# Fitting a helical minibinder to a histidine kinase

A binding site built from helices poses a chemical problem: greasy side chains lie right beside charged and polar ones, and a binder has to cover the first kind without stranding the second away from water. Here the site belongs to a histidine kinase from Cytophagales, possibly a single domain of it, and the binder is a helical protein of 78 residues.

Target sequence: MLRDVQEASSRISTLVDNVKTYSHMDRGGDFAPLDAAAGLESTLNIFGYQLRAKNIRLTREYAPNLPQVHGQVSGLNQVWTNLIDNAVDALPPGGSLTLRTRLAPGFVQVCVADDGPGIPADVLPHIFEPFYTTKQAGEGTGLGLDIAQRIVQNHGGRLEVTSGPQGTEFCAWLPVA

Starting binder: SILEKAIRELRELLEKFRSKMDIPRFRKMIDIAAQQLEEAISIILEAKDIDPEYRRELEQLRREFQRIREEVERERRR

Predicted starting complex, target first:
Amino acid sequence: MLRDVQEASSRISTLVDNVKTYSHMDRGGDFAPLDAAAGLESTLNIFGYQLRAKNIRLTREYAPNLPQVHGQVSGLNQVWTNLIDNAVDALPPGGSLTLRTRLAPGFVQVCVADDGPGIPADVLPHIFEPFYTTKQAGEGTGLGLDIAQRIVQNHGGRLEVTSGPQGTEFCAWLPVA
Amino acid sequence: SILEKAIRELRELLEKFRSKMDIPRFRKMIDIAAQQLEEAISIILEAKDIDPEYRRELEQLRREFQRIREEVERERRR
Repeated sequence: MLRDVQEASSRISTLVDNVKTYSHMDRGGDFAPLDAAAGLESTLNIFGYQLRAKNIRLTREYAPNLPQVHGQVSGLNQVWTNLIDNAVDALPPGGSLTLRTRLAPGFVQVCVADDGPGIPADVLPHIFEPFYTTKQAGEGTGLGLDIAQRIVQNHGGRLEVTSGPQGTEFCAWLPVA
Repeated sequence: SILEKAIRELRELLEKFRSKMDIPRFRKMIDIAAQQLEEAISIILEAKDIDPEYRRELEQLRREFQRIREEVERERRR
């Protein structure tokens, strides 16, 4: 009982810090060097309840000493929010969410992977189309994959998807600053 | 106290959400975060021996986050 109050209060404090970070980063306005992992973490932590409610196992596979990406904070936060939301929505209880960063020539890759059922092969070619959704009306959060793709393209990068029965991975390729 | 700090922080978030909920790119984050806050408040409210004044404040704050989520959902449908 007391332990539950302390834990819940701690979650509130953590969320305050993460929303402040999310909001302050979103005030940047112009493109600038930024740390992709920091924005990804504050975004991820906003999903704390949803991750706990589904008993989602979280794995972080961040490359060490990544260079900063050249980006706009508001846009990238929107990308991470949409990718994480899609992954959490797709996962059954007890599923796994992996956040991954890697260095590639001229780019940082930021990937969000789930071990959910995957995207059906007949749906996969359409997921980035504006207003495309397979969700029924009123079932909750919409996509945002077309928006996420546009934002990544505006950053000079690309948003790639790999999906099958083993799960789905979205990777954003962002230019090194 | 731990509850005084929590209530103060909740009010800070409430004001921040109200100031940003009309900006489309913040609405999904606000919806998700408000849901997390409602659940945390509900856990606290299950405790016995909460100061009645703090209980009243927490119940009010939970309702305010519920209203924000309803409004954000209404705006997204538009």

All structures and changes in binding here are computed predictions, with nothing measured at the bench. Mutations are always in the binder, and each mutant is made from, and compared with, the best design so far.

## Along the first and second helices

The pair I2G and I32F seems, in the prediction, to hurt binding. In the binder's first helix, I2 rests against target Q6, whereas glycine only grazes target S9. In the second helix, I32 sits against target I46 and F47, and its backbone hydrogen-bonds to target Q50. Phenylalanine keeps those neighbours but loses the bond. The ring may be too bulky, though either mutation could be responsible.

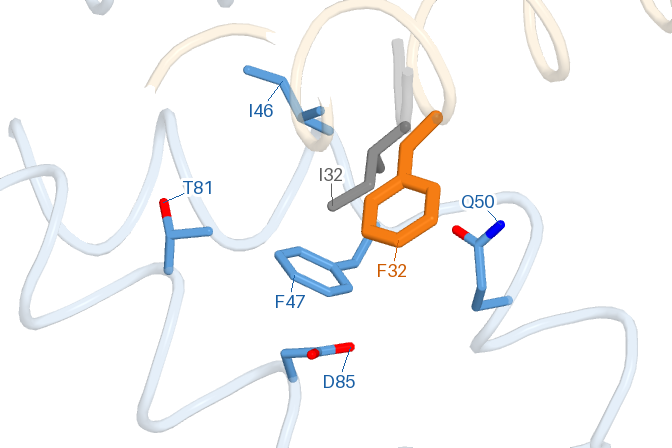
I32F, with the old side chain in gray, the new one in orange, and target residues including I46, F47 and Q50 in blue. The close-ups each come from a single predicted structure, whose polar contacts are dashed; only those that persist from model to model count as bonds in the text.

Incorporating L3M and L37S is predicted to leave affinity about the same. Binder position 3 hardly reaches target V5 with either side chain. Binder L37 lies against target I12 and L15, and the small, polar serine keeps only a faint contact with L15. Meanwhile binder L13 settles onto that same leucine, which may offset the loss. Neither mutation is kept.

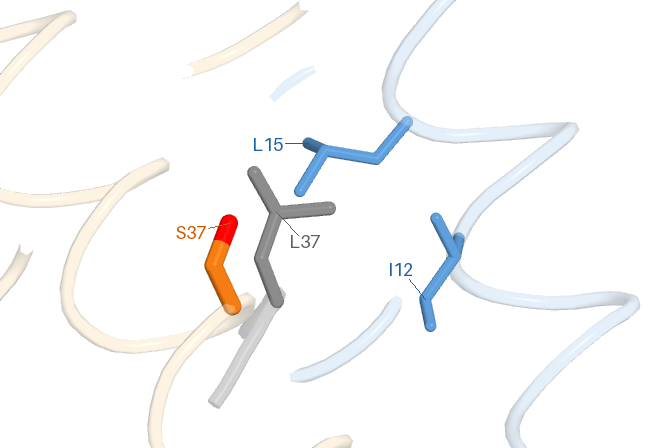
L37S beside target I12 and L15.

According to the structural model, E9G leaves binding essentially unaffected. Glycine gives up the glutamate's hydrogen bond to target S13 and most of its contact with target V16, while binder A6 gains contact with target S9 and I12. An exposed hydrogen bond competes with water, so this one may be worth little. E9 stays.

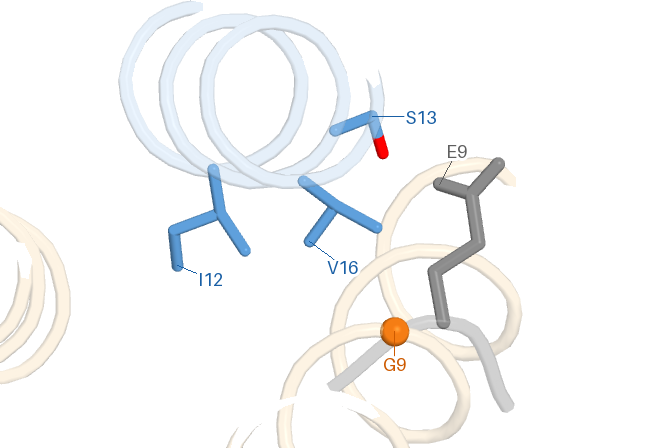
E9G with target I12, S13 and V16.

## Around target Y22, D26 and D85

Against the target, the F26E mutant is predicted to perform worse than the best design so far. Early in the second helix, binder F26 lays its ring against target Y22, S23 and D26. Glutamate loses that packing and puts a negative charge near D26, both plausible costs. Binder F17 also loses its packing against target V19, as does binder R25 against target D26.

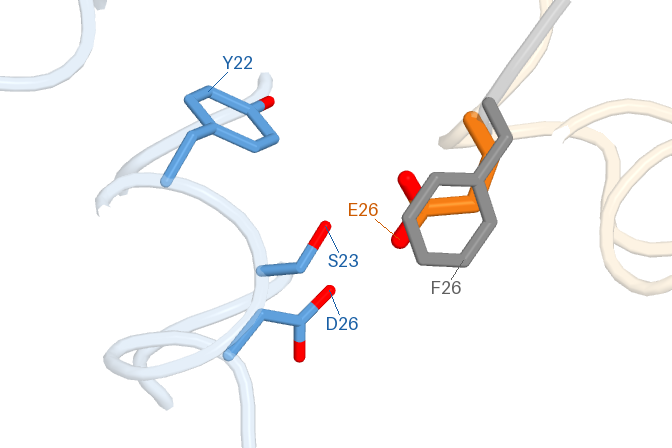
F26E with target Y22, S23 and D26.

The mutant carrying K16I and K28M seems, as modelled, to bind about as strongly as the best design so far. Binder position 16 only skims the target either way. Binder K28 makes a salt bridge with target D85 and a hydrogen bond to target N82; methionine makes neither, though it still lies against target T81 and D85. Binder E12 gains packing against target K20, so a gain could be masking a loss. The pair is not kept.

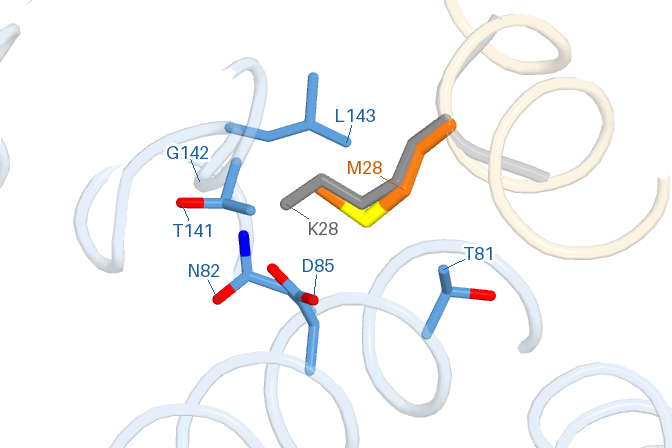
K28M among target residues including T81, N82, D85 and T141.

## Facing target L15, V19 and Y49

With Q36R, predicted binding suffers. Binder Q36 lies against target L15, G48 and Y49 and hydrogen-bonds to the Y49 backbone. Arginine bonds to the backbone of target N45 instead, and other contacts lapse, including the bond from binder K28 to target N82. The longer side chain may be hard to fit without shifting the helix.

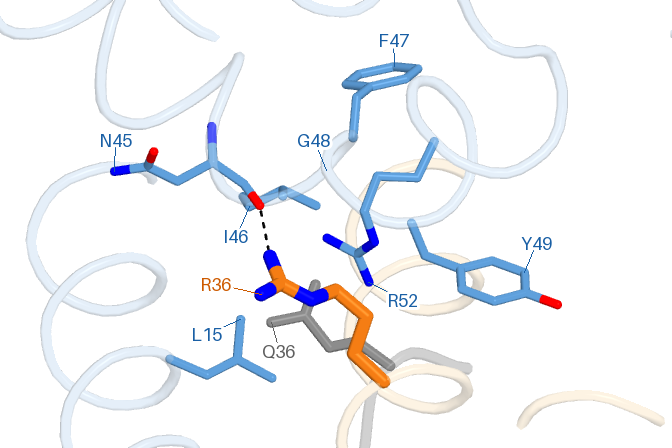
Q36R with target residues including L15, N45, G48 and Y49.

Together, A33D and E39D appear to hurt predicted binding badly. Beforehand, binder A33 sits against target L15, and binder E39 against target Y49. The mutant cannot be placed reliably on the target, so its contacts are unknown. A carboxylate pushed into the greasy surroundings of position 33 is a reasonable suspect, but the two mutations are not tested separately.

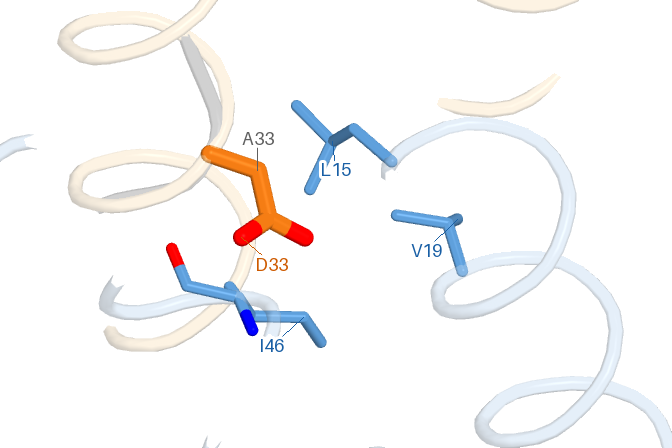
A33D, laid onto the earlier design's pose, with target L15, V19 and I46.

Introducing K16H is not expected to alter affinity appreciably. This first-helix lysine just brushes target V19 and S23. Histidine forms a hydrogen bond to S23, while binder E9 loses its packing against target V16. The new bond apparently brings no net benefit, and the starting binder remains the best design so far.

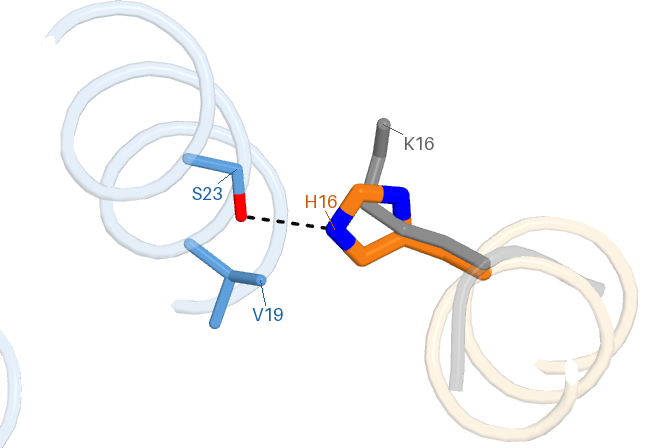
K16H near target V19 and S23.

In the structural model, A40L increases binding to the target. This second-helix alanine contacts only target I12, whereas leucine reaches target A8, R11, I12 and Y49. Binder A6 also gains contact with target S9 and I12, although binder A33 and I43 lose some packing. The larger hydrophobic side chain probably fills space that alanine leaves open. A40L is carried forward.

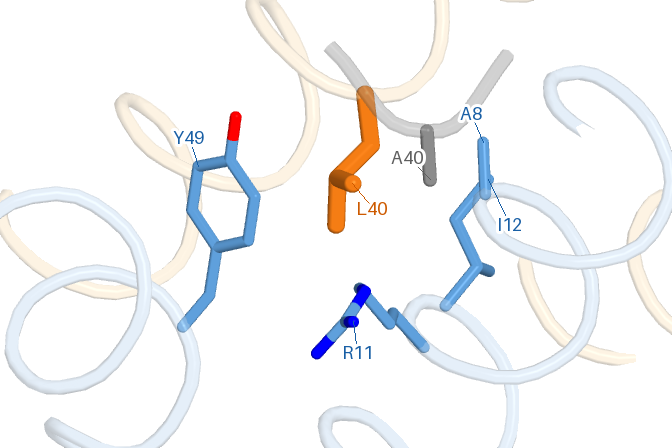
A40L with target A8, R11, I12 and Y49.

The A33G mutant performs far worse in the prediction than the best design so far, which now contains L40. The direct contacts hardly explain so large a drop: alanine lightly touches target L15 and V19, and glycine lightly touches target L15 and I46. Binder A6 does lose its new contacts. Alanine may steady the helix or set its spacing from the target, with a methyl group that neither glycine nor aspartate can mimic.

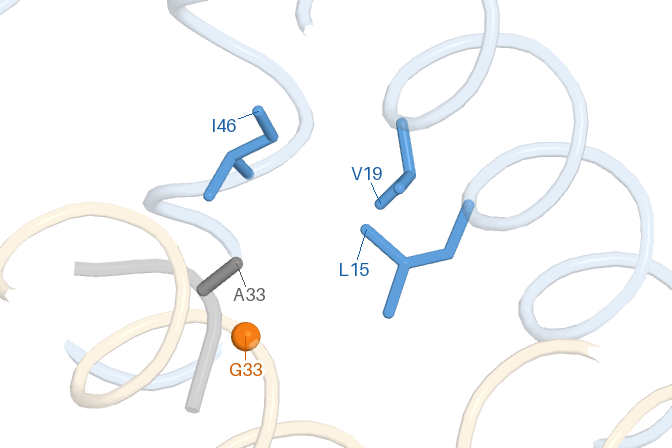
A33G with target L15, V19 and I46.

It seems from the model that the Q36E mutant binds less strongly than the best design so far. With L40 present, binder Q36 hydrogen-bonds to the backbone of target I46, Y49 and Q50. Glutamate keeps only the Y49 bond and adds a salt bridge with target R52. That bridge may not repay the cost of drawing a charge out of water and placing it beside target L15.

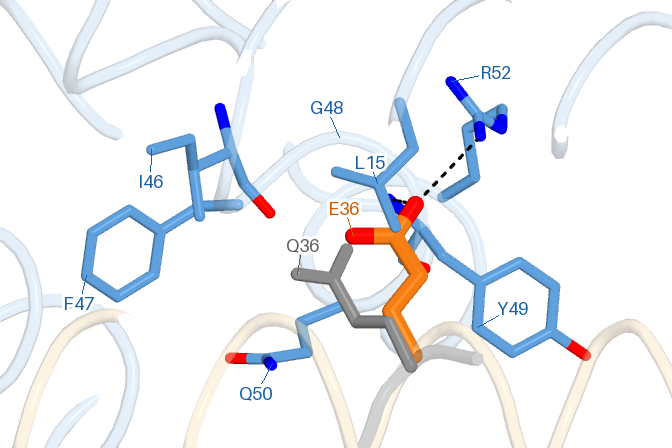
Q36E with target residues including L15, Y49, Q50 and R52.

## The two ends of the second helix

As for E46Y, computed binding suffers. Binder E46 makes only glancing contact with target M1, and tyrosine finds no consistent partner, while binder K48 comes to rest against M1. These small changes at the rim do not explain the result.

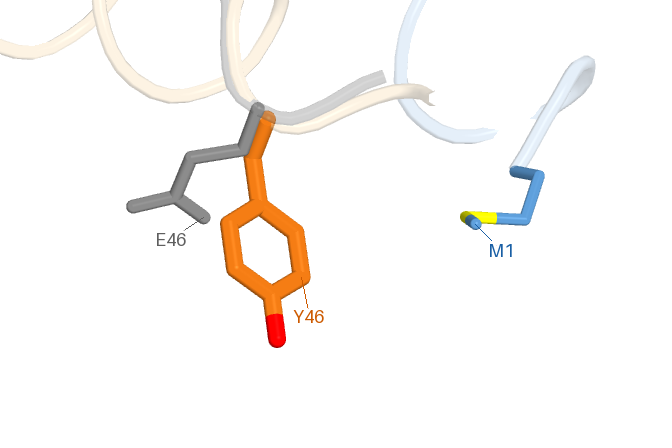
E46Y and target M1.

K28M, now on its own, seems to hurt predicted binding. In the best design so far, the lysine pairs with target D85 and hydrogen-bonds to the backbone of target G142. Methionine fits against target T81, N82, D85 and T141 but makes neither polar interaction, which suggests that the charged tip is useful. The earlier neutral result came with K16I and without L40, so the cost may depend on context.

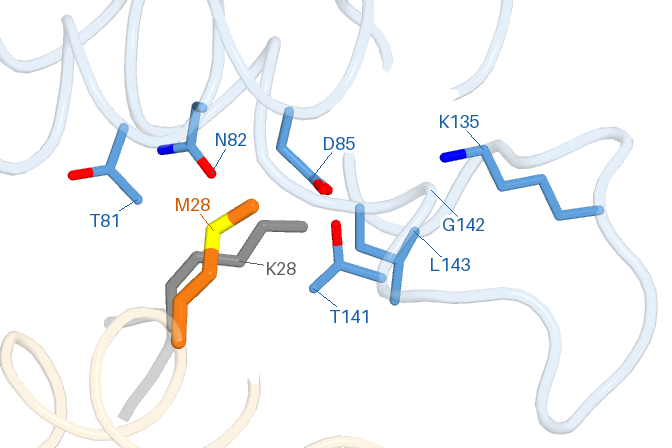
K28M with target residues including T81, N82, D85, T141 and G142.

Incorporating R25N is expected to reduce affinity. Binder R25 forms a salt bridge with target D26 and leans on target Q78. The shorter, neutral asparagine still contacts Q78 and gains a hydrogen bond to target S74, but the bridge is gone. As with F26E, the charge facing target D26 appears to matter.

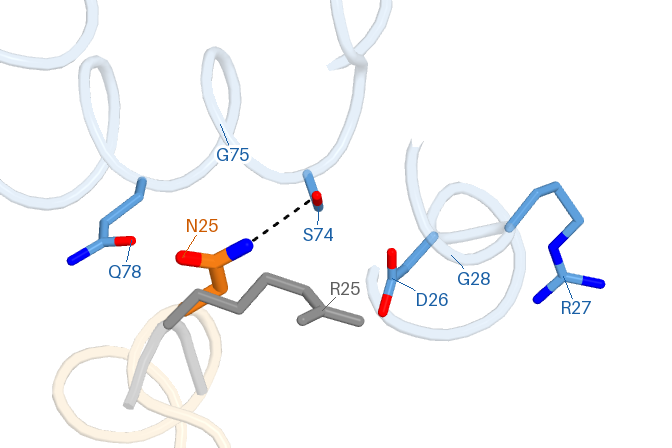
R25N with target residues including D26, S74 and Q78.

## Target I46 to Q50, and the binder's N terminus

According to the model, Q36G increases binding to the target. Glycine gives up the glutamine's hydrogen bonds and only skims target L15, Y49 and Q50. Its neighbours gain, however: binder Q35 and the backbone of binder I32 now hydrogen-bond to target Q50, and binder K28 rests against target N82. Since arginine and glutamate both fare worse than glutamine, a plausible reading is that this spot is cramped and removing the side chain lets the helix settle. Q36G joins A40L.

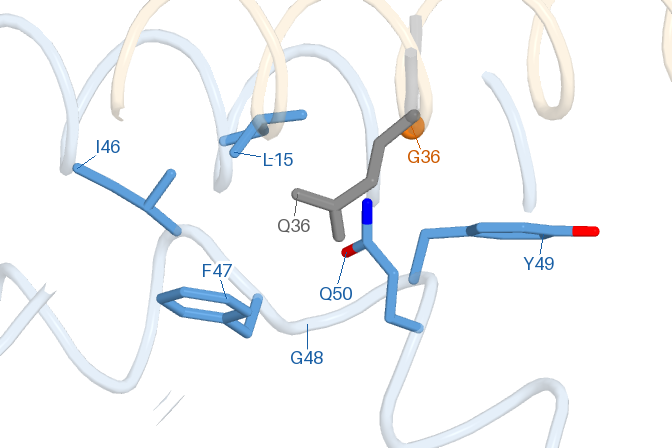
Q36G with target L15 and the stretch from I46 to Q50.

Against the target, the I32V mutant is predicted to perform on par with the best design so far. Valine is one carbon smaller, yet it keeps the packing against target I46 and F47 and the backbone bond to target Q50. Binder K28 loses contact with target N82 at no evident cost. Either branched side chain seems to serve, and I32 stays.

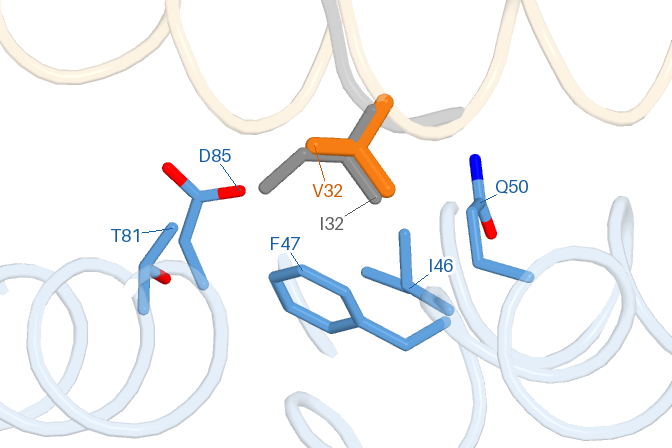
I32V with target residues including I46, F47 and Q50.

The mutant combining I2V and E39G appears, as modelled, to bind more strongly than the best design so far. Valine touches target S9, just as isoleucine does in this background. Glycine gives up most of the glutamate's contact with target Y49, and binder L40 loses its packing against target A8. The contacts offer no clear explanation. More room beside Y49 would echo Q36G, but neither mutation can be credited alone. Both are kept.

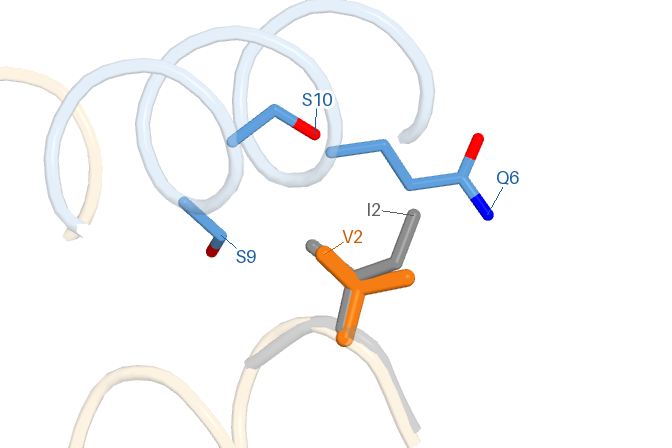
I2V with target Q6, S9 and S10.

## The whole interface

The best design overall carries I2V, Q36G, E39G and A40L. It is predicted to bind far better than the starting binder, and its interface is modelled with confidence.

Final binder: SVLEKAIRELRELLEKFRSKMDIPRFRKMIDIAAQGLEGLISIILEAKDIDPEYRRELEQLRREFQRIREEVERERRR

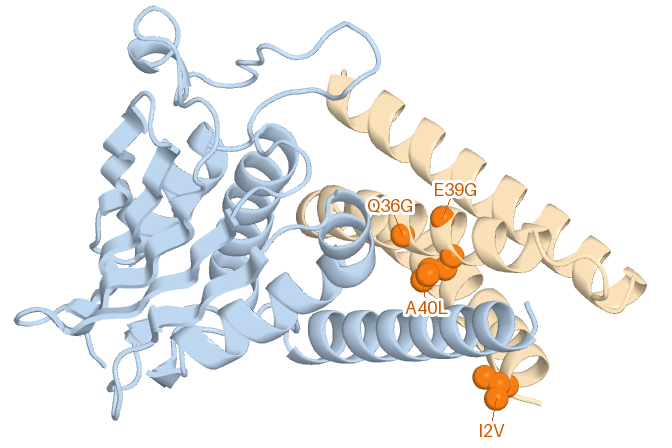
The final complex, with the target in pale blue, the binder in pale orange and the side chains that differ from the start as orange spheres.

The predictions favor a hydrophobic strip along the target helix that runs from V5 to Y22. Binder A6, L10, L13 and F17 supply it from the first helix, and F26, M29, L37, L40, I43 and I44 from the second. Single mutations support leucine at 40 and the aromatic ring at 26, while most of the others are untested. At binder position 32, isoleucine or valine suits target I46 and F47.

Near the acidic patch, the predictions favor positive charge, with binder R25 facing target D26 and binder K28 facing target D85. In the middle of the second helix they favor small residues: alanine at 33, glycine at 36 and, at least alongside V2, glycine at 39. Binder positions 9 and 16 tolerate the changes tried.

The choices to avoid, on these predictions, are glutamate at 26, asparagine at 25, long charged side chains at 36, tyrosine at 46, and glycine or probably aspartate at 33. Across this site, the fit of the whole helix appears to count for more than any one added hydrogen bond or salt bridge.